Target, a histidine kinase/HSP90-like ATPase domain-containing protein from Pseudoalteromonas: MSLFHSPFLTRPHFLYWLIQSQLKALSYLIAERDIQMSFDLSRYQVWLPSATAKIVIGNLIRNAMQHTFCGTIEIHQHQDLITIKKTESIDNLAPQIDTLGYGLGLKLVEQLCQQLNWQCHIEFVKGGCCASVYLCKH

Starting binder, an antibody Fv: VH: EVKLQESGPGLVAPSQSLSITCTVSGFSLTRYYVNWVRQPPGKGLEWLGMIRRGGGTSYNSALKSRLSISKDNSKSQVFLKMNSLQTDDTARYYCARETNVGVVLIMDYWGQGTSVTVSS VL: DIELTQSPASLAVSLGQRATISCRASKSNSKSITLNLFWYQQKPGQPPKLLIYLESYHNSGVPDRFWGSGSGTDFTLNIHPVEEEDAATYYCQHSYGFRWTFGAGTKLEIK

Computed backbone of the complex, before any changes:
Amino acid sequence: MSLFHSPFLTRPHFLYWLIQSQLKALSYLIAERDIQMSFDLSRYQVWLPSATAKIVIGNLIRNAMQHTFCGTIEIHQHQDLITIKKTESIDNLAPQIDTLGYGLGLKLVEQLCQQLNWQCHIEFVKGGCCASVYLCKH
Amino acid sequence: EVKLQESGPGLVAPSQSLSITCTVSGFSLTRYYVNWVRQPPGKGLEWLGMIRRGGGTSYNSALKSRLSISKDNSKSQVFLKMNSLQTDDTARYYCARETNVGVVLIMDYWGQGTSVTVSS
Amino acid sequence: DIELTQSPASLAVSLGQRATISCRASKSNSKSITLNLFWYQQKPGQPPKLLIYLESYHNSGVPDRFWGSGSGTDFTLNIHPVEEEDAATYYCQHSYGFRWTFGAGTKLEIK
């Protein structure tokens, strides 16, 4: 069955609602830590399986929260593109970056994106990492 | 009951230093951030800086060279120091608690503020 | 560094009518600050009180007649219907990187 003809895609979804739902569910991960979330979300309706989208978005957010020591997590959503950028704030304390655990947490996301023909890109940047997913076919 | 109370000198001469203490009760400085905000008479709010749970600080970039924020967790006190005062530093100085609501940090409780006048 | 421009500087509105207060972010490379935008109310002689966080969420005890909205770099606080107790100065606020920025404020008066 094609994901584009699934009966579970009969209603449009605002991506920011899915993102917010996962942030609420995962907020306990940062409650006692020095992590500031920043958001750049837009109102954009998509046709996609909401359960799978929540799993992809949830894993992106969880992975960023679990593997940021002290710093910021930026969530950018423009149309069907979601970008999560994590940046460590402690410069003169060379914090241990858990790149192995971060990469393993993204493996499920990559596998799901391949099955859905969604593009996934991971880029290591100065002091952090940037993960992007297009949540529609290209 | 969450409470924040600012205590400062009231009147300070130009070129001197300002020291203000924020005494908190009903919460622990090991679990909450504290911000400093000032408001000149008849004017708007200006964020000065903050101190995080672990003691790290962030400052307003225009004022950073003159500001220092510290705390004593055991005394439940947060300190603001500002050097090289000028008359335009005359303002009401507030401390405000910052905490998570979900994943968002907000300033949820404010002190009443303390008035500081910089005058000869 | 994001600058916030509030308009108007002051506003006079009749009881029961709608007040609309605008906040504009000046950085052109930021498309939206919707979830990082906050609205405060300050009455004379009182500290500020948080009304709206993340563009549209109410802080505890805030009446439904207050609501926020936004598009791109433009955000609004709406009050409808306006009541006598709403006479105050309203500030927008943005946060990023453990830094905070306030708008200059909009004074609301009741005609």
């Amino acid at each position: 069955m094609s994901l584009f003809h699934s009966p579970f895609l009969t209603r449009p979804h605002f991506l920011y609602w899915l993102i917010q739902s996962q942030l609420k569910a995962l907020s306990y991960l940062i409650a006692e830590r020095d992590i500031q979330m920043s958001f750049d979300l837009s109102r954009y309706q998509v046709w996609l399986p909401s359960a799978t989208a929540k799993i992809v978005i949830g894993n992106l957010i969880r992975n960023a929260m679990q593997h940021t020591f002290c710093g910021t997590i930026e969530i950018h959503q423009h149309q069907d593109l979601i970008t999560i950028k994590k940046t460590e704030s402690i410069d003169n304390l060379a914090p241990q970056i858990d790149t192995l655990g971060y990469g393993l947490g993204l493996k499920l996301v990559e596998q799901l994106c391949q099955q859905l023909n969604w593009q996934c890109h991971i880029e290591f940047v100065k002091g952090g990492c940037c993960a992007s997913v297009y949540l529609c076919k290209h | 009951e969450v409470k924040l109370q600012e205590s400062g000198p009231g009147l300070v001469a130009p070129s001197q230093s300002l020291s203000i203490t924020c005494t908190v009760s009903g919460f622990s400085l090991t679990r909450y951030y504290v911000n400093w905000v000032r408001q000149p008479p008849g004017k708007g709010l200006e964020w000065l800086g903050m101190i995080r749970r672990g003691g790290g600080t962030s400052y307003n970039s225009a004022l950073k060279s003159r500001l220092s924020i510290s705390k004593d967790n055991s005394k439940s006190q947060v300190f603001l120091k500002m050097n090289s005062l000028q008359t335009d530093d005359t303002a009401r100085y507030y401390c405000a608690r910052e905490t998570n609501v979900g994943v968002v940090l907000i300033m949820d409780y404010w002190g009443q503020g303390t008035s500081v006048t910089v005058s000869s | 560094d994001i600058e916030l421009t509030q308009s108007p500087a002051s506003l006079a509105v009749s009881l029961g009518q709608r007040a609309t207060i605008s906040c504009r972010a000046s950085k052109s490379n930021s498309k939206s600050i919707t979830l990082n935008l906050f609205w405060y109310q300050q009455k004379p002689g009182q500290p500020p009180k948080l009304l709206i966080y993340l563009e549209s969420y109410h802080n505890s005890g805030v009446p439904d007649r207050f609501w926020g909205s936004g598009s791109g770099t433009d955000f609004t606080l709406n009050i409808h219907p306006v009541e006598e107790e709403d006479a105050a100065t309203y500030y927008c606020q943005h946060s990023y990187g453990f830094r905070w920025t306030f708008g200059a404020g909009t004074k609301l008066e009741i005609k």

HC and LC mark the binder's heavy and light chains, each numbered sequentially rather than by an antibody scheme. Structures and changes in binding are all computational predictions, and none is confirmed by measurement.

The site centres on a target strand, I35 to L41, and the loop before it, which carries the acidic E32 and D34. A helical face (Q20, L23, S27, I30) and the stretch around G71 to E74 flank them. In the starting design, CDR-H1 and CDR-H2 meet the loop, CDR-H3 reaches the helix, and the LC loops line the strand.

## Design 1: HC N100E

HC N100, in CDR-H3, only grazes target I30 and A31. Of the running best and the HC N100E variant, the better predicted binder is the running best, here the starting design.

The glutamate brushes target I30 through R33 without gripping them, although HC V104 and LC T34 gain packing on the strand. A negative charge probably sits poorly beside an acidic loop.

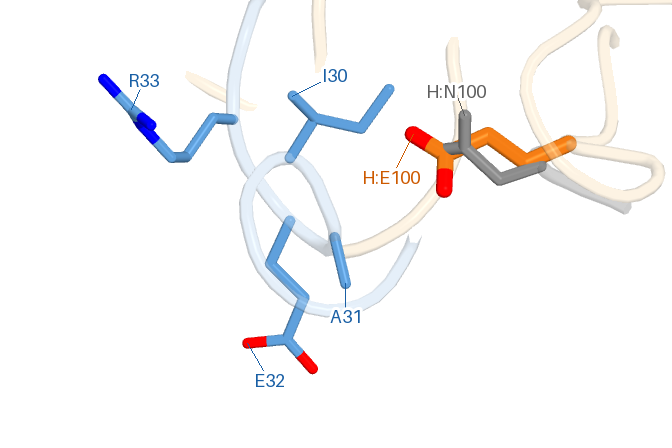
HC N100E beside target I30, A31, E32 and R33, with the old side chain gray, the new one orange and target residues blue. These views use one predicted model apiece and draw its polar contacts as dashes; a bond that most other predictions lack is treated as absent in the text.

## Design 2: HC I106A and LC L35M/Y57N

HC I106 has no steady target contact, LC L35 rests against target F39 and L41, and LC Y57 hydrogen-bonds to target Q20. Introducing these mutations sharply lowers predicted affinity, and they are dropped.

The variant cannot be placed reliably on the target. Losing the Q20 bond or disturbing the packing at F39 could contribute, but the effects cannot be separated.

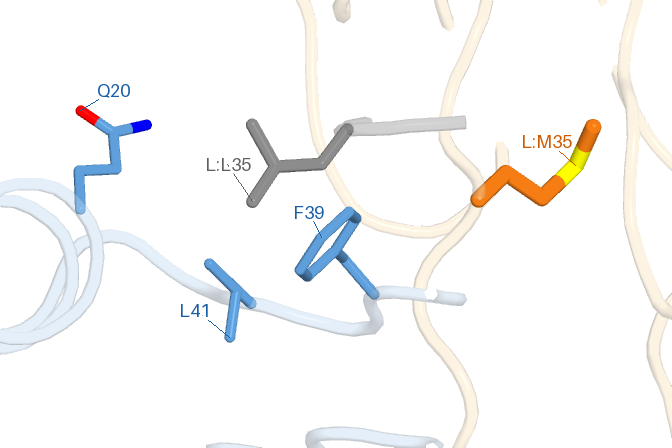
LC L35M, with the variant laid onto the earlier pose, and target Q20, F39 and L41.

## Design 3: LC W100Y

LC W100, in CDR-L3, makes no lasting contact with the target. Relative to the running best, LC W100Y makes the modelled interaction stronger, and it is carried forward.

The tyrosine hydrogen-bonds to target Q36. It keeps an aromatic ring in place, and its hydroxyl likely reaches an amide that the tryptophan does not engage.

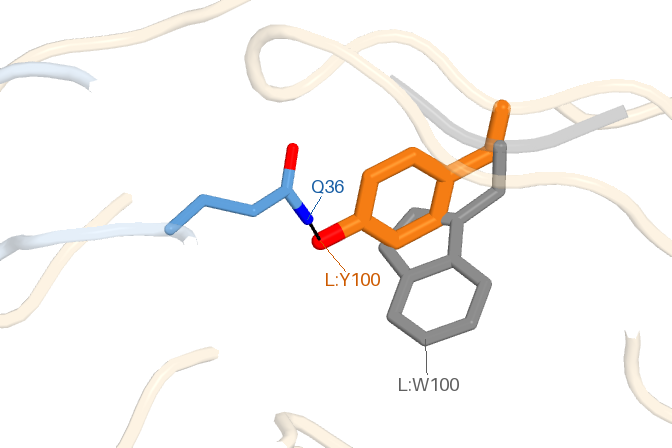
LC W100Y with target Q36.

## Design 4: HC G56H and LC L35I/E55W

HC G56 has no steady partner, LC L35 lies against target F39, and LC E55 skims target R43. Between the running best and this variant, neither is predicted to bind clearly better, so the running best stays.

HC H56 finds no partner either. LC I35 loses most of its contact with target F39 while LC W55 settles against that ring, and LC T34 gains contacts with target S38 and D40. Gains and losses may cancel.

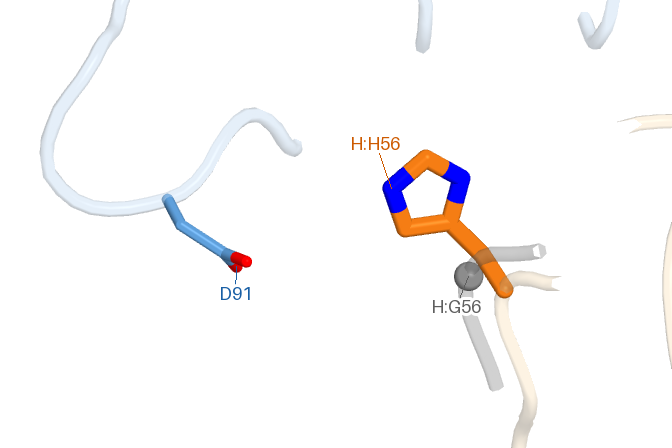
HC G56H with target D91.

## Design 5: LC L35P/N36G/H58N

In CDR-L1, LC L35 touches target F39, while LC N36 hydrogen-bonds to the backbone of target M37 and F39 and leans on S38. LC H58 has no regular contact. These mutations lower the computed affinity and are not kept.

LC P35 packs against target F39 and D40, and HC V103 picks up target M37, but LC G36 and N58 hold nothing. The likeliest cost is the LC N36 amide, whose donor and acceptor suit exposed strand backbone, though that mutation is not tested alone.

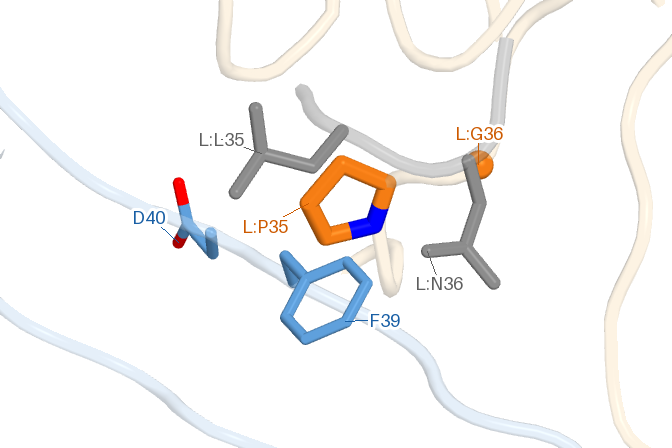
LC L35P/N36G, with the old binder laid onto the new pose, and target F39 and D40.

## Design 6: HC Y33H and LC F98S

HC Y33, in CDR-H1, hydrogen-bonds to target D34 and the R33 backbone. LC F98, in CDR-L3, covers target D34, I35, Q36 and G71, and its backbone bonds to Q36. Relative to the running best, the pair makes the predicted interaction much weaker and is discarded.

No dependable pose emerges. Histidine is shorter than tyrosine and serine lacks phenylalanine's broad surface, so either could loosen the hold around target D34.

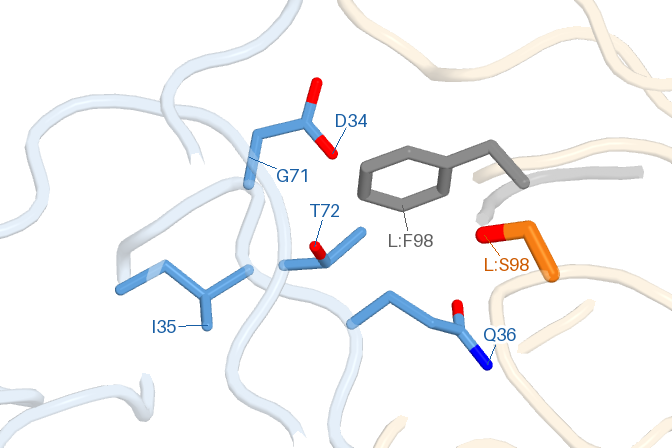
LC F98S with target D34, I35, Q36, G71 and T72.

## Design 7: HC G54T and LC S32N

HC G54, in CDR-H2, bonds to target D34 through its backbone, and LC S32 lightly touches target F39. Of the two designs, the variant is the better predicted binder and becomes the running best.

HC T54 keeps the backbone bond, packs against target D34 and adds hydrogen bonds to D34 and N92. LC N32 has no steady contact, but LC L35 gains a backbone-to-backbone bond with target F39. A hydroxyl beside the aspartate plausibly explains the gain, although either mutation may contribute.

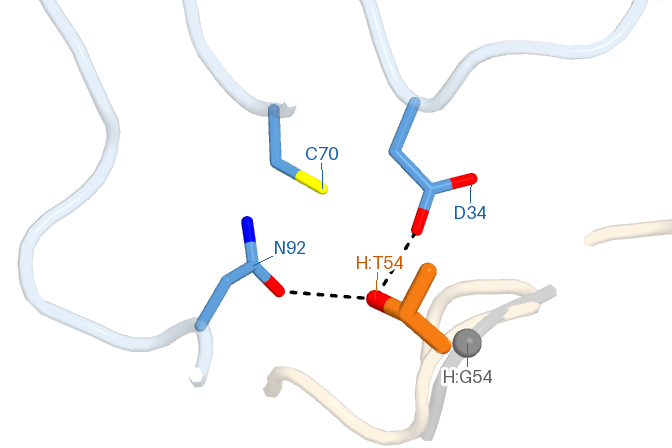
HC G54T with target D34, C70 and N92.

## Design 8: LC T34W/L54V/F98S

LC T34 sits against target S38 and F39, and LC L54 also meets F39. LC F98 now covers target I35, Q36, G71 and T72. Introducing these mutations greatly lowers expected affinity, and none is kept.

The binding pose is uncertain. Tryptophan may crowd the strand and valine may fall short of target F39. LC F98S, shared with design 6, is also a suspect.

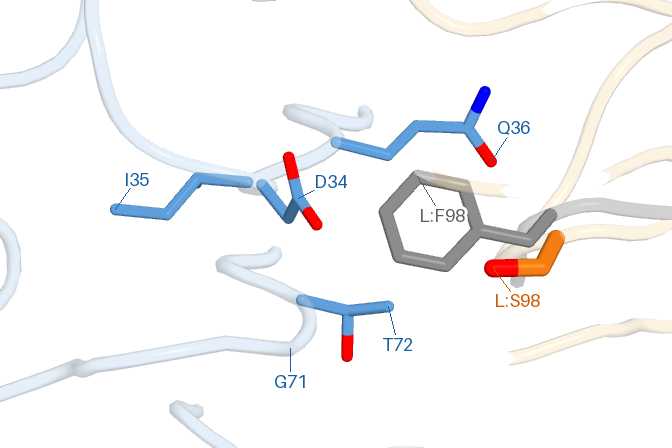
LC F98S, with the variant laid onto the earlier pose, and target D34, I35, Q36, G71 and T72.

## Design 9: HC E98M and LC F98A

HC E98, in CDR-H3, has no stable target contact, whereas LC F98 spans target I35, Q36, G71 and T72. These mutations make the computed interaction weaker than that of the running best, which stands.

HC M98 stays unengaged, and LC A98 only grazes target Q36 and T72. The pose shifts: HC Y33, M50 and R52 take up target Q36, while CDR-L1 loses contacts with target S38 and F39. The missing ring may be what seats the LC on the strand, though an effect of HC E98M is not excluded.

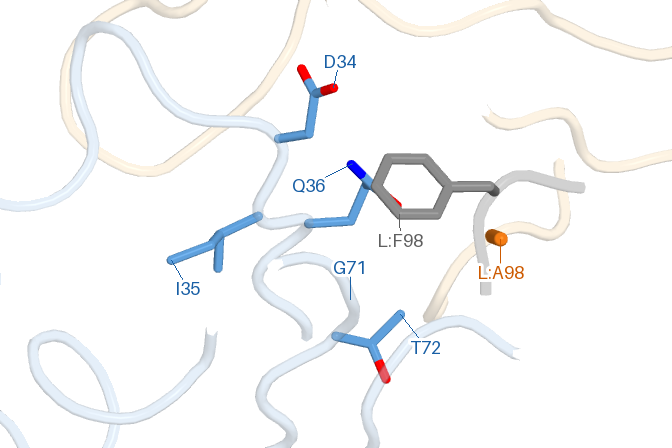
LC F98A with target D34, I35, Q36, G71 and T72.

## Design 10: HC R53I

HC R53, in CDR-H2, lies against target E32 and forms a salt bridge with D34. Of the running best and the HC R53I variant, the running best is by far the better predicted binder and is retained.

The variant has no reliable pose. Isoleucine removes a positive charge facing the acidic loop, and presumably nothing in this design makes up for it.

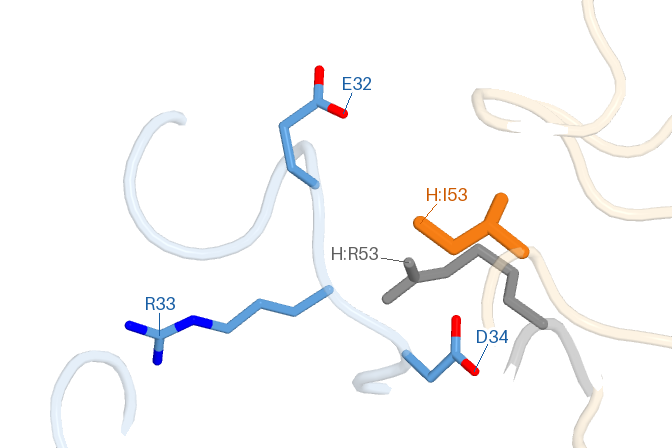
HC R53I with target E32, R33 and D34.

## Design 11: HC R53I/G56L/N100R

HC R53 pairs with target D34, the HC G56 backbone bonds to target N92, and HC N100 skims target I30 and A31. Introducing these mutations raises predicted affinity, and all are carried forward.

HC R100 hydrogen-bonds to the backbone of target I30, R33 and I35 and packs against I30 and A31. HC I53 rests on target D34, while HC R52 takes over the salt bridge and bonds to target S89. HC L56 only brushes target C70, S89 and I90, and HC T54 loses its backbone bond to target D34.

Since HC R53I alone is strongly unfavorable, its companions evidently compensate. HC R100 is the likelier source, because arginine restores positive charge near the loop and can donate to backbone carbonyls, unlike the glutamate of design 1. No design isolates it.

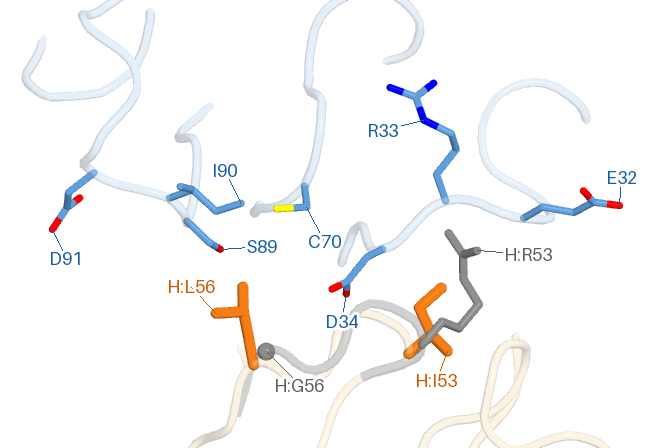
HC R53I/G56L with target E32, R33, D34, C70, S89, I90 and D91.

## Design 12: HC T54K/L105Q and LC R99W

HC T54 hydrogen-bonds to target D34. HC L105 packs against target Q36, which LC R99 just reaches. Relative to the running best, these mutations make the modelled interaction much weaker, and they are dropped.

HC K54 merely grazes target D34 and F69, HC Q105 still meets target Q36, and LC W99 has no steady contact. LC F98 loses its packing on target I35 and its backbone bond to Q36. Lysine's charge apparently cannot replace threonine's close fit, but the disturbance in CDR-L3 may matter as much.

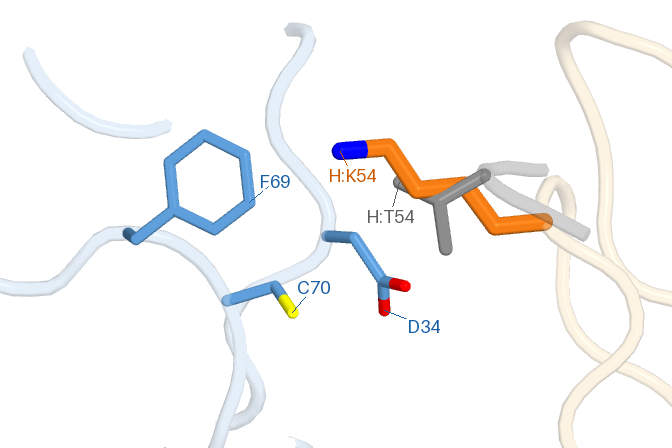
HC T54K with target D34, F69 and C70.

## Design 13: LC F98S

LC F98 lies across target I35, Q36, G71 and T72, with its backbone bonded to Q36. Between the running best and this single mutant, the prediction favors the running best by a wide margin, so phenylalanine stays.

The serine hydrogen-bonds to target Q36, but the pose shifts. LC T34 leaves target S38 and F39, and HC R52 lets go of target S89, while new bonds appear, including LC E55 to target Y16. Polar contacts seem a poor substitute for the ring's packing, and this mutation could be enough to explain designs 6 and 8.

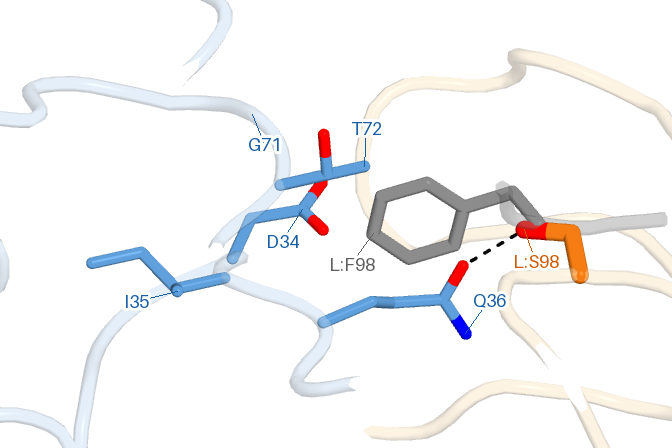
LC F98S with target D34, I35, Q36, G71 and T72.

## Design 14: LC N36Y/F98Y

LC N36 bonds to the backbone of target M37 and F39, and LC F98 covers target I35, Q36, G71 and T72. Introducing both tyrosines lowers predicted affinity steeply, and the running best is unchanged.

LC Y36 packs against target F39 but loses the backbone bonds, and LC L35 loses its own. LC Y98 bonds to target D34 and Q36 but no longer covers I35 or G71. As in design 5, lost pairing with the strand is a likely cost, and the added hydroxyl may also displace the ring at LC 98.

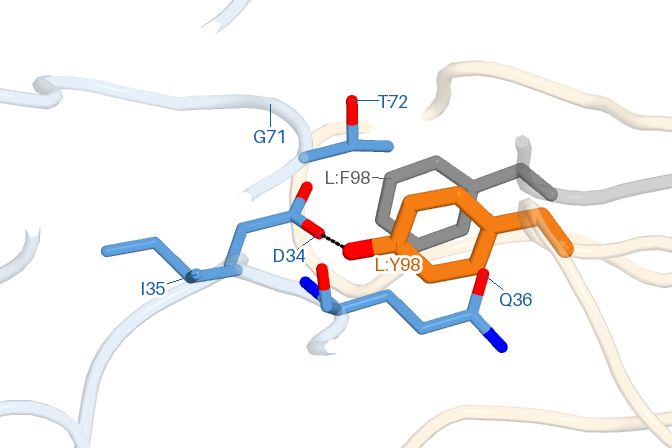
LC F98Y with target D34, I35, Q36, G71 and T72.

## The final design

The overall best is design 11, which carries HC R53I/G54T/G56L/N100R and LC S32N/W100Y. It is predicted to bind far better than the starting design, with a confidently modelled interface.

Final sequence: VH: EVKLQESGPGLVAPSQSLSITCTVSGFSLTRYYVNWVRQPPGKGLEWLGMIRITGLTSYNSALKSRLSISKDNSKSQVFLKMNSLQTDDTARYYCARETRVGVVLIMDYWGQGTSVTVSS VL: DIELTQSPASLAVSLGQRATISCRASKSNSKNITLNLFWYQQKPGQPPKLLIYLESYHNSGVPDRFWGSGSGTDFTLNIHPVEEEDAATYYCQHSYGFRYTFGAGTKLEIK

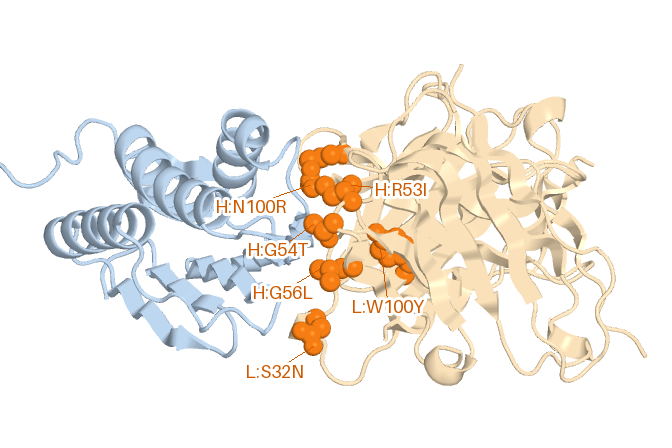
The whole final complex, with the target pale blue, the binder pale orange and side chains that differ from the start as orange spheres.

## What this target wants

Along the target strand, the predictions favor close packing combined with backbone hydrogen bonds. Phenylalanine at LC 98 has the clearest support, as every design replacing it fares worse. Asparagine at LC 36 suits the backbone of target M37 and F39, and tyrosine at LC 100 helps on its own, probably through target Q36. HC V103 on the helix and LC Y96 at target E74 persist but are untested.

At the acidic loop, the predictions favor well-placed donors and positive charge: HC Y33, R52 and T54 around target D34, HC R31 at target E32, and HC R100 against the backbone. Support for these comes from contacts or combined mutations.

The predictions argue against small side chains at LC 98, glutamate at HC 100, and removing HC R53 without compensation. Less directly, they also disfavor glycine or tyrosine at LC 36 and lysine at HC 54.